# An antibody Fv against an Xre family antitoxin

The target is the Xre family antitoxin of a toxin-antitoxin system from Eubacteriales.

Target sequence: MTDTKELRRRIEAAGLKYKHIAQQLGISAYTLQLKIDNDNEFKVSEVDTLSTLLGLSLREKDAIFFAK

Starting Fv, with its heavy chain (HC) and light chain (LC) each numbered sequentially: VH: QVQLVQSGAEVKKPGSSVKVSCKASGGSFSNYIVSWVRQAPGQGLEYLGWISPSLGEAKYNEKFKGRVTITADKSTSTAYMELSSLRSEDTAVYYCAREYFSGRGGPRRDYWGQGTMVTVSS VL: DVVMTQSPLSLPVTLGQPASISCRSSQSLLDSDGINMLYWFQQRPGQSPRRLIYKASNRDSGVPDRFSGSGSGTDFTLKISRVEAEDVGVYYCMQAVDDPFTFGQGTKLEIK

Folding the sequences together gives this model.
């Protein structure tokens, strides 16, 4: 389960564009929106790529993408 | 409770522009996309594009590229659609729509504005 | 653009009888995760549209269970098991696999 609020906050704080993130993940902008909203699940490779783009520590990655 | 209220009907001359507003209430504006769809009299639905209010990014139907601009103002919970270089075939009802999703297992549905009639006539 | 083709375009039906609407796409609607990005909408006379089905087969909240969606890839079906008077209107399929999102032509459901 993704911590939607924190993920959106980190994306905004990083100044990243949805279009750029979607391109890096190899998905449509709409699919990215659905994944950020917990409508769809992120794949492990997508979590890794997005964590790198956001500069997340392992602890932050776990807290955001594997929230309970 | 969740509600989208659009600006009123407009009559426009060919070559002018129209800007339709869509004010959201009763839920978080930033969390979901706002879509714009139009319907010409007696015709089907046509998608114009969508915006993510939190990230401020819009995607457009290429048919309208260069003529349509979709924006959002988080401080007023209002989305806007502006269509320029109007033609008679742009006469239609313009709708905004927004999905609501309270999480997995919770209620899911969409919400639509009441529609805004835009009439383009010489 | 992805072309969405509905059939029939006009569907007269007797109250209490089943109805079936077909939607075919010019390309697969499966996204990168194998999810069918196909949606069904209802527009009652004089009203704004409303979504009935998301991701091919899932009903929105408050949508009666007599509505069901099925299909995958390029061929999809909306079924109404027993048509009621309130079901009169126009039904649209829409794809969201590729921008721009596109609708079918619509199917007008009427009571005979």
């Amino acid at each position: 389960m993704t911590d939607t609020k924190e993920l959106r906050r980190r994306i905004e704080a990083a100044g990243l564009k949805y279009k750029h993130i979607a391109q890096q993940l190899g998905i449509s902008a709409y699919t990215l929106q659905l994944k950020i909203d917990n409508d769809n699940e992120f794949k492990v490779s997508e979590v890794d790529t997005l964590s790198t783009l956001l500069g997340l520590s392992l602890r932050e990655k776990d807290a955001i993408f594997f929230a309970k | 409770q969740v509600q989208l209220v659009q600006s009123g009907a407009e009559v426009k001359k060919p070559g002018s522009s129209v800007k339709v507003s869509c004010k959201a209430s009763g839920g978080s504006f930033s969390n979901y996309i706002v879509s714009w769809v139009r319907q010409a009299p007696g015709q089907g639905l046509e998608y114009l594009g969508w915006i993510s209010p939190s990230l401020g990014e819009a995607k457009y139907n290429e048919k309208f590229k260069g003529r349509v601009t979709i924006t959002a103002d988080k401080s007023t919970s209002t989305a806007y659609m502006e269509l320029s270089s109007l033609r008679s075939e742009d006469t239609a009802v313009y709708y905004c729509a927004r999905e609501y999703f309270s999480g997995r297992g919770g209620p899911r549905r969409d919400y639509w504005g009441q529609g805004t009639m835009v009439t383009v006539s010489s | 653009d992805v072309v969405m083709t509905q059939s029939p375009l006009s569907l007269p039906v007797t109250l209490g009888q089943p109805a079936s609407i077909s939607c075919r796409s010019s390309q697969s609607l499966l996204d990168s995760d194998g999810i069918n990005m196909l949606y069904w909408f209802q527009q009652r006379p004089g009203q704004s549209p409303r979504r009935l089905i998301y991701k091919a087969s899932n009903r929105d909240s408050g949508v009666p269970d007599r509505f069901s969606g099925s299909g995958s890839g390029t061929d999809f079906t909306l079924k109404i098991s027993r048509v009621e008077a309130e079901d009169v209107g126009v039904y649209y399929c829409m794809q969201a696999v590729d921008d721009p999102f596109t609708f079918g032509q619509g199917t007008k459901l009427e009571i005979k």

All structures and binding effects described here are predicted by computation, and none has been measured at the bench.

## CDR-L1 and CDR-H2

The first mutant is LC D31Q. The original aspartate, in CDR-L1, only grazes target T31 and N40. With this swap, the Fv is predicted to bind far less readily. The mutant cannot be placed reliably on the target, and such faint contacts do not explain so large a loss. The starting design remains the reference, the best design so far on which each mutant is built.

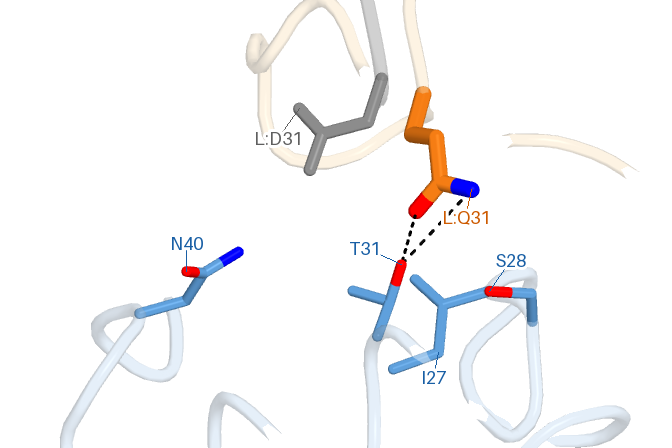
LC D31Q near target S28, T31 and N40, with the old side chain gray, the new one orange and target residues blue. Dashes in these pictures mark polar contacts in a single prediction; the text follows the consensus of the predictions, so the two can differ.

HC L55M changes a CDR-H2 leucine that rests against target I11 and Y18. Swapped into the reference, it boosts predicted binding. The methionine keeps target Y18 and trades I11 for Q33. Nearby, the HC N31 backbone gains a hydrogen bond to target Q33, and HC S54 gains one to target R8. A flexible, unbranched side chain may let the loop settle better against these helices. This mutant becomes the reference.

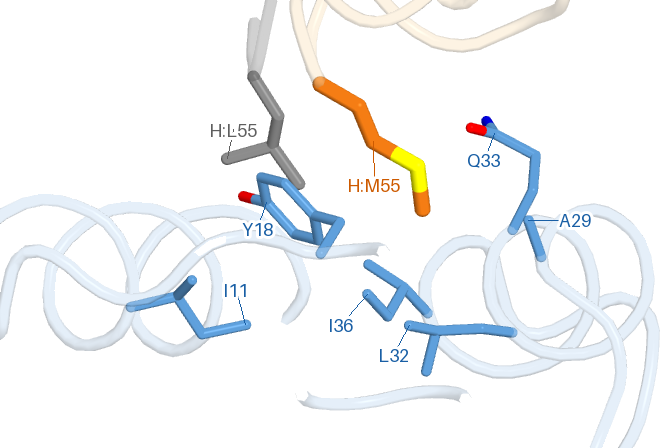
HC L55M among target I11, Y18, L32 and Q33.

## Around target Y30, R8 and D39

LC M37F replaces a CDR-L1 methionine lying against target Y30. With it in place, computed binding stays about level. The phenylalanine keeps target Y30 and also reaches L34, while LC S32 now bonds to target K43 through its side chain instead of its backbone. Either hydrophobic residue appears to cover the tyrosine adequately. The swap is not kept.

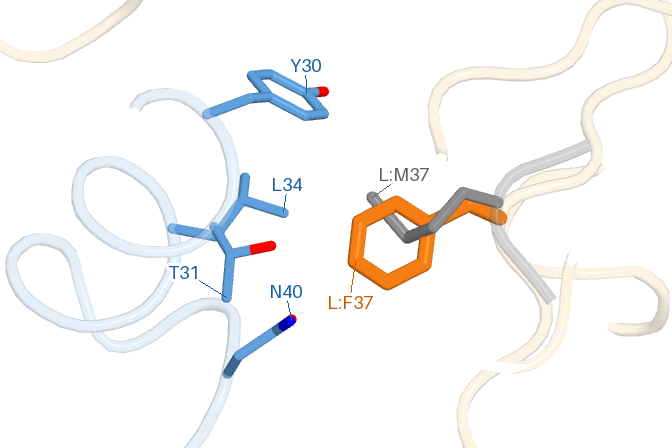
LC M37F beside target Y30, T31 and L34.

HC S30T adds a methyl group to a CDR-H1 serine that just brushes target R8. Checked in silico, it looks like a wash. The threonine is likewise only in marginal contact with that arginine, so the methyl seems to have little to do here. The reference is unchanged.

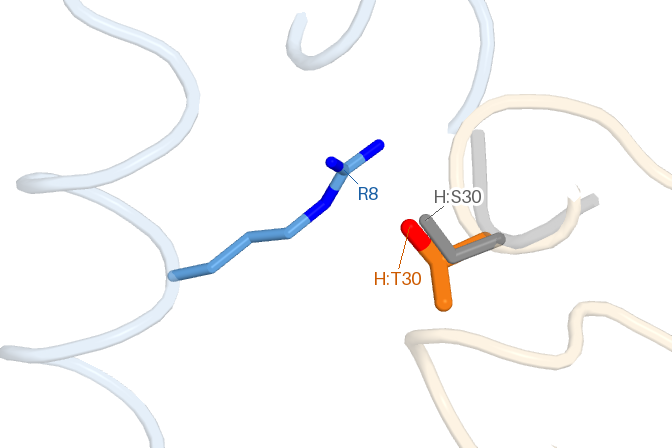
HC S30T next to target R8.

LC K55A shortens a CDR-L2 lysine that forms a salt bridge with target D39 and a hydrogen bond with target N40. The Fv is now expected to bind far less readily, and no dependable complex emerges. Alanine offers neither the charge nor the reach of lysine, so the likely cause is a lost polar anchor on this target loop. The lysine stays.

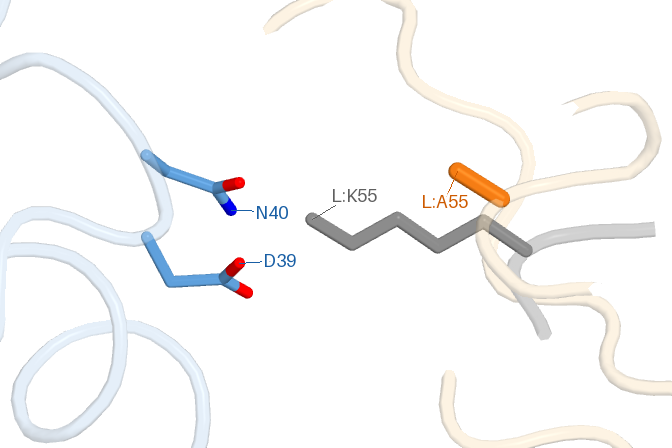
LC K55A facing target D39 and N40.

## The heavy-chain loops, from target R8 to D39

HC N31K/I33V/S54L/R108Q spans all the heavy-chain CDRs. In the reference, the HC N31 backbone bonds to target Q33, and HC I33 sits against target Y30 and Q33. HC S54 touches and hydrogen-bonds to target R8, while HC R108 forms a salt bridge with target D39. Together, the swaps severely impair predicted binding. There is no trustworthy bound structure to inspect, and the loss cannot be assigned to any one swap. The set is dropped.

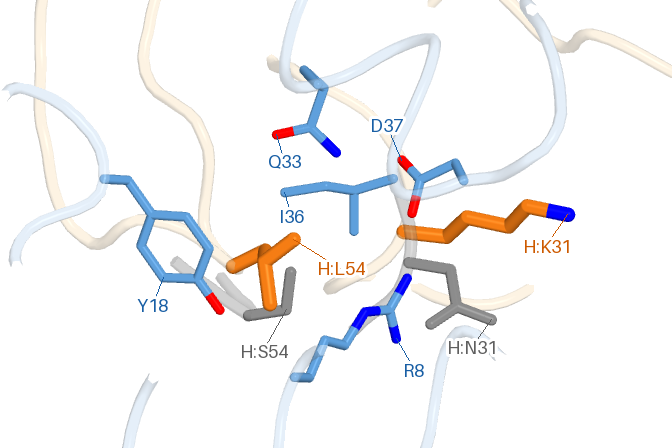
HC S54L and HC N31K with target R8, Y18, Q33 and D37.

In HC S52D/S54T/K59R/R108K, the outgoing CDR-H2 serines hydrogen-bond to target Q33 and R8, respectively. HC K59 skims target A29, and HC R108 pairs with target D39. With these swaps in place, modelled binding falls.

HC D52 keeps the bond to target Q33 and adds a salt bridge with R8, and HC K108 still pairs with target D39. However, HC T54 has no lasting contact, HC R59 lies near the like-charged target K19, and HC N31 loses its bond to target Q33. These costs may outweigh the new salt bridge, though their shares cannot be separated. The reference stands.

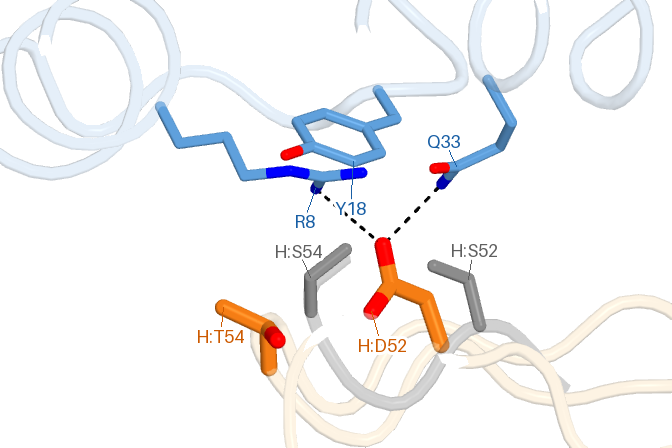
HC S52D and HC S54T near target R8, Y18 and Q33.

HC E99L removes a CDR-H3 negative charge that sits close to another, target D39. In silico, it looks like a major downgrade, with no reliable binding orientation. Relieving repulsion might be expected to help, so the target contacts do not explain this. The glutamate may support the shape of CDR-H3, or leucine may suit the polar surroundings poorly. HC E99 is retained.

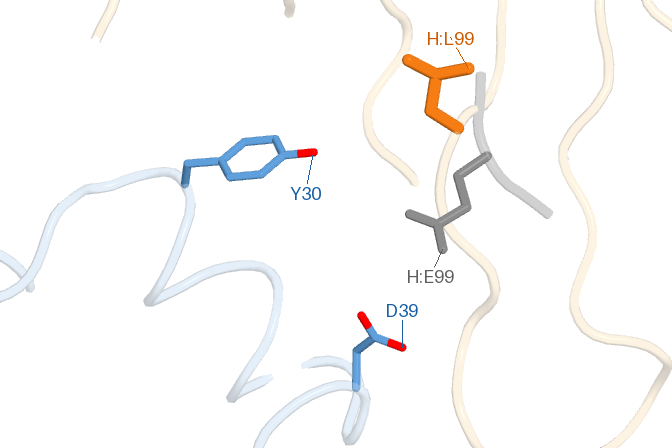
HC E99L with target Y30 and D39.

HC R108Q, now alone, replaces the CDR-H3 arginine that pairs with target D39. The mutant is predicted to bind less readily. Glutamine hardly reaches the aspartate, and although HC E99 gains a hydrogen bond to target Y30, HC E57 comes away from target Y18. Loss of the salt bridge is the simplest explanation, in line with the result for LC K55A. The arginine stays.

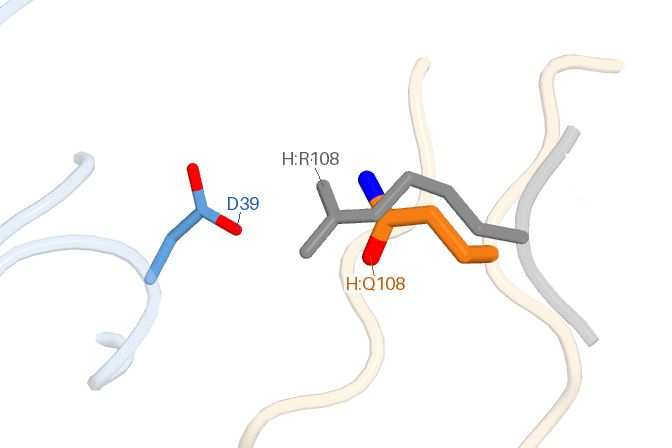
HC R108Q opposite target D39.

HC N31K/S54L/R108Q comes with LC L30V. The old heavy-chain residues contact target Q33, R8 and D39, respectively, while LC L30 in CDR-L1 has no persistent contact. Introduced into the reference, the combination impairs computed binding.

HC K31 keeps the backbone bond to target Q33 and leans on D37, and HC L54 nestles against target R8, Y18 and I36. But HC Q108 lacks the salt bridge, and HC E57 loses its hold on target Y18. Since HC R108Q is unfavorable alone, it plausibly accounts for some of the drop. The combination is set aside.

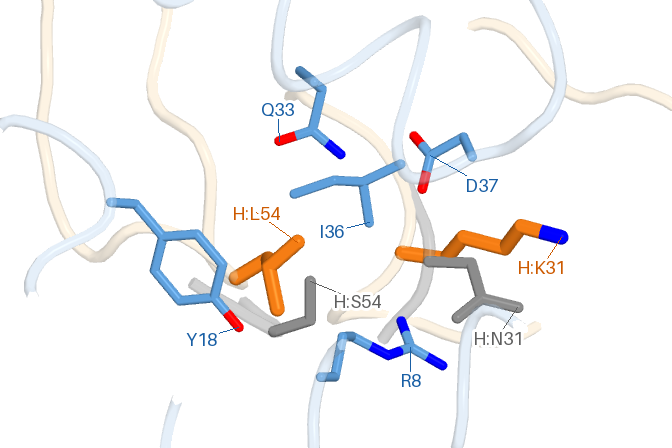
HC S54L and HC N31K beside target R8, Y18, Q33, I36 and D37.

HC S54R puts arginine in place of the CDR-H2 serine that hydrogen-bonds to target R8. With it in place, predicted binding falls sharply, and the Fv finds no convincing position on the target. A long, positive side chain beside target R8 probably brings charge repulsion. The swap is discarded.

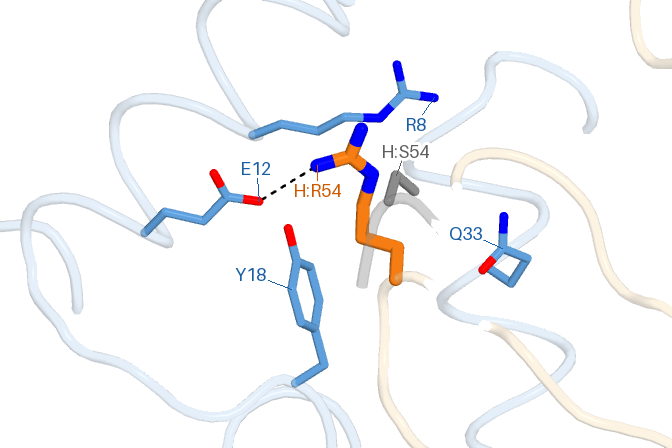
HC S54R near target R8, E12 and Y18.

## The helical face and its flanking loops

HC S30T/S54L is combined with LC M37F/P100E. Beforehand, HC S30 grazes target R8 and HC S54 hydrogen-bonds to it. LC M37 lies against target Y30, and LC P100 in CDR-L3 has no regular target partner. Checked in silico, this looks like a large upgrade, and the whole set enters the reference.

HC T30 now hydrogen-bonds to target R8, HC L54 packs against target R8 and Y18, and LC F37 covers target Y30 and L34. LC E100 makes no sustained contact. HC Y32 engages target D37, while HC N31 loses its bond to target Q33 and HC E57 leaves target Y18.

Leucine plausibly suits the tyrosine ring and the aliphatic stem of the arginine. Still, HC S30T and LC M37F are each neutral alone, and neither HC S54L nor LC P100E has been isolated, so the credit belongs to the combination.

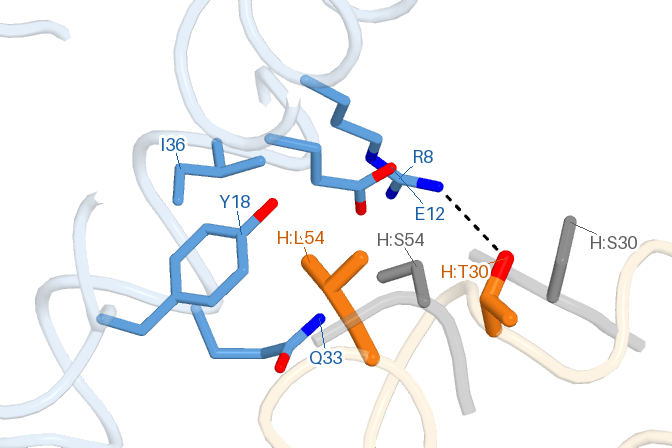
HC S54L and HC S30T with target R8, Y18, Q33 and I36.

HC I33A/F101N/R104Y is paired with LC F101L. HC I33 contacts target Y30 and Q33, and LC F101 in CDR-L3 also presses on that tyrosine. In CDR-H3, HC F101 brushes target N38 and HC R104 rests on target M1. The Fv is now predicted to bind far less readily, with no well-defined complex. Thinning the packing around target Y30 from both chains is a plausible cause, though the CDR-H3 swaps may contribute. None is kept.

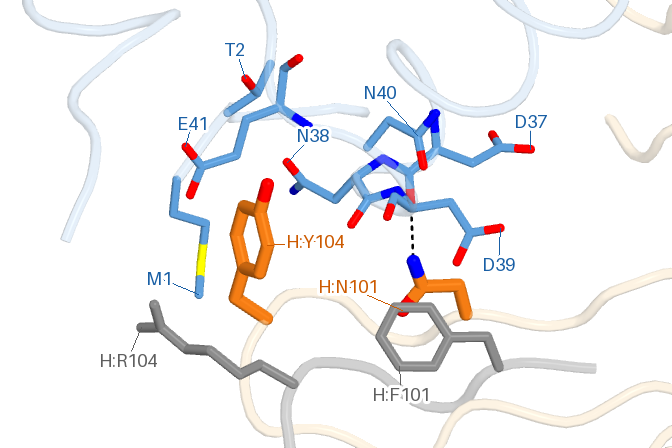
HC R104Y and HC F101N near target M1, N38, D39 and E41.

HC I33V trims a carbon from the CDR-H1 isoleucine that meets target Y30 and Q33. Swapped into the reference, it boosts modelled binding and is carried forward. Valine keeps the same partners, while neighboring HC Y32 shifts its packing from target D37 to L34 and D39 and hydrogen-bonds to the latter. The smaller branched side chain may give the loop room to adjust. This swap was also part of an earlier losing set, which shows how little a group's result says about each member.

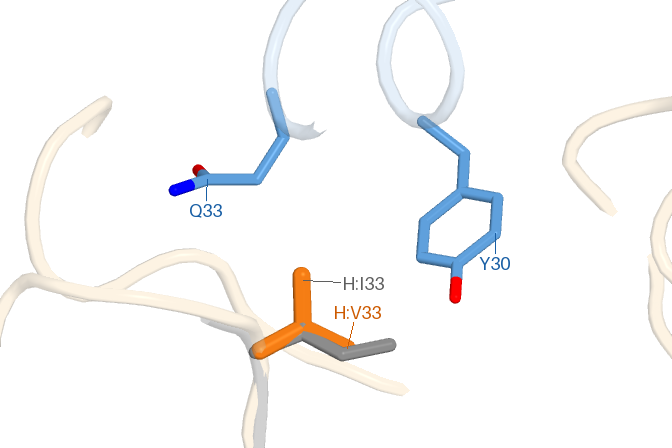
HC I33V against target Y30 and Q33.

HC N31W/L54N/E57S comes with LC D99Y. In the reference, HC N31 hydrogen-bonds to target R8, HC L54 lies against target R8 and Y18, and HC E57 skims target K19 and A29. LC D99, in CDR-L3, touches target A29 and bonds to the backbone of A29 and Y30. With these swaps in place, expected binding drops steeply, and no credible bound arrangement remains. Tyrosine may be unable to reproduce the aspartate's backbone bonds, and asparagine would weaken the hydrophobic patch, but neither effect is isolated. The reference holds.

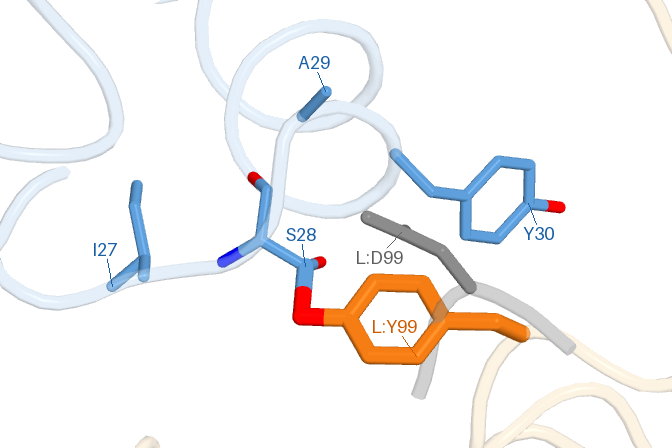
LC D99Y beside target S28, A29 and Y30.

HC W50I replaces the CDR-H2 tryptophan that covers target A29 and Y30. By computation, it looks like a severe downgrade. Isoleucine leaves target A29 and scarcely meets Y30. New hydrogen bonds, from the HC T30 backbone to target Q33 and from HC E99 to target Y30, do not compensate. The broad indole ring probably supplies a surface that isoleucine cannot match, and the tryptophan stays.

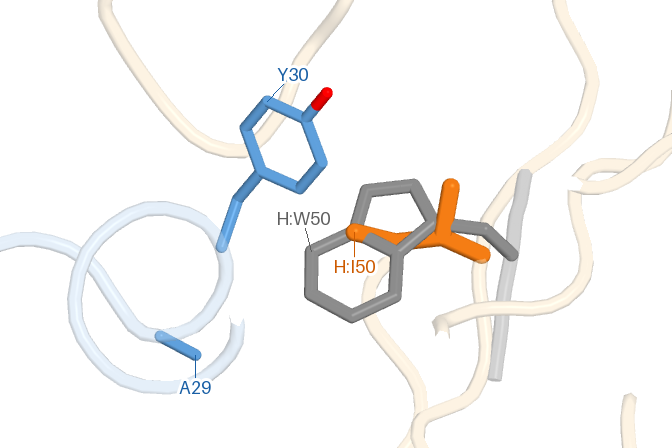
HC W50I next to target A29 and Y30.

HC T30N/V33K is joined by LC D33Q/F37L. HC T30 hydrogen-bonds to target R8, and HC V33 sits against target Y30 and Q33. LC D33 forms salt bridges with target K35 and K43, near E46, and LC F37 covers target Y30 and L34. This mutant is predicted to bind far less readily.

HC N30 loses target R8, HC K33 retains only target Y30, and LC L37 just grazes target T31 and L34. LC Q33 exchanges the salt bridges for hydrogen bonds to target K35 and the E41 backbone. HC Y32 also loses its bonds to target D37 and D39. Weaker charge pairing and looser packing probably both matter, and the set is dropped.

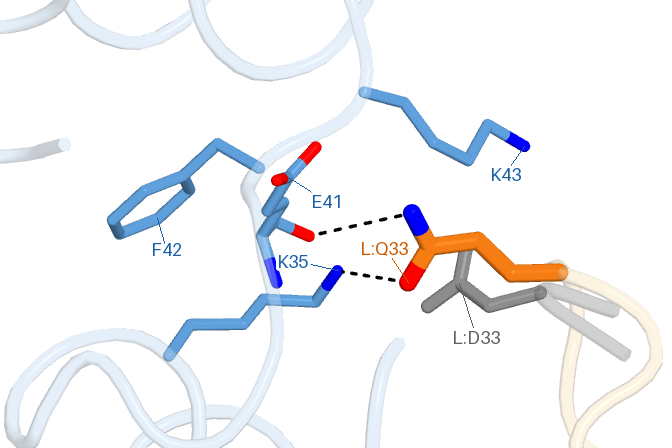
LC D33Q among target K35, E41 and K43.

## The whole interface

The best design carries HC S30T/I33V/S54L/L55M and LC M37F/P100E. It is predicted to bind far better than the starting Fv, and its interface is modelled with confidence.

Final sequence: VH: QVQLVQSGAEVKKPGSSVKVSCKASGGSFTNYVVSWVRQAPGQGLEYLGWISPLMGEAKYNEKFKGRVTITADKSTSTAYMELSSLRSEDTAVYYCAREYFSGRGGPRRDYWGQGTMVTVSS VL: DVVMTQSPLSLPVTLGQPASISCRSSQSLLDSDGINFLYWFQQRPGQSPRRLIYKASNRDSGVPDRFSGSGSGTDFTLKISRVEAEDVGVYYCMQAVDDEFTFGQGTKLEIK

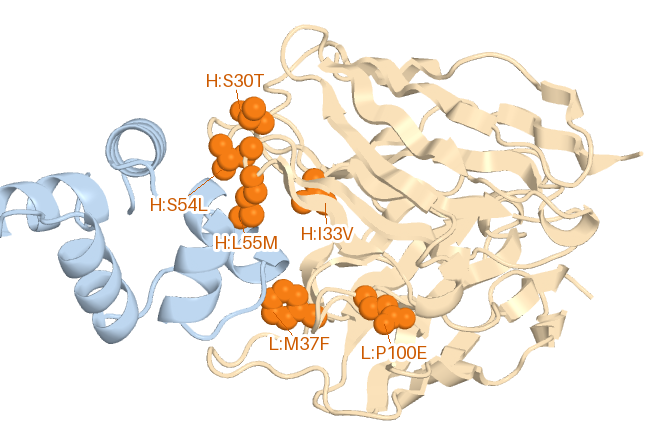
The final complex, with the target pale blue, the binder pale orange and side chains that differ from the start as orange spheres.

The predictions favor a hydrophobic enclosure for target Y30, built from HC W50 and V33 with LC F37, A96 and F101. Single swaps support a large aromatic at HC 50 and valine over isoleucine at HC 33. Toward target Y18 and Q33, they favor flexible methionine at HC 55. Beside target R8, threonine at HC 30 and leucine at HC 54 are favored as part of a set with LC F37 and E100.

Around that core, the models prefer complementary charge, most clearly positive side chains at LC 55 and HC 108 facing target D39. Aspartate at LC 33 pairs with target K35 and K43, and aspartate at LC 99 holds the target backbone at A29 and Y30, although both were changed only in groups.

The predictions argue against shrinking HC W50, neutralizing the positive partners of target D39, or placing arginine at HC 54 beside target R8. They also favor keeping LC D31 and HC E99, acidic residues that appear to matter more than their target contacts suggest.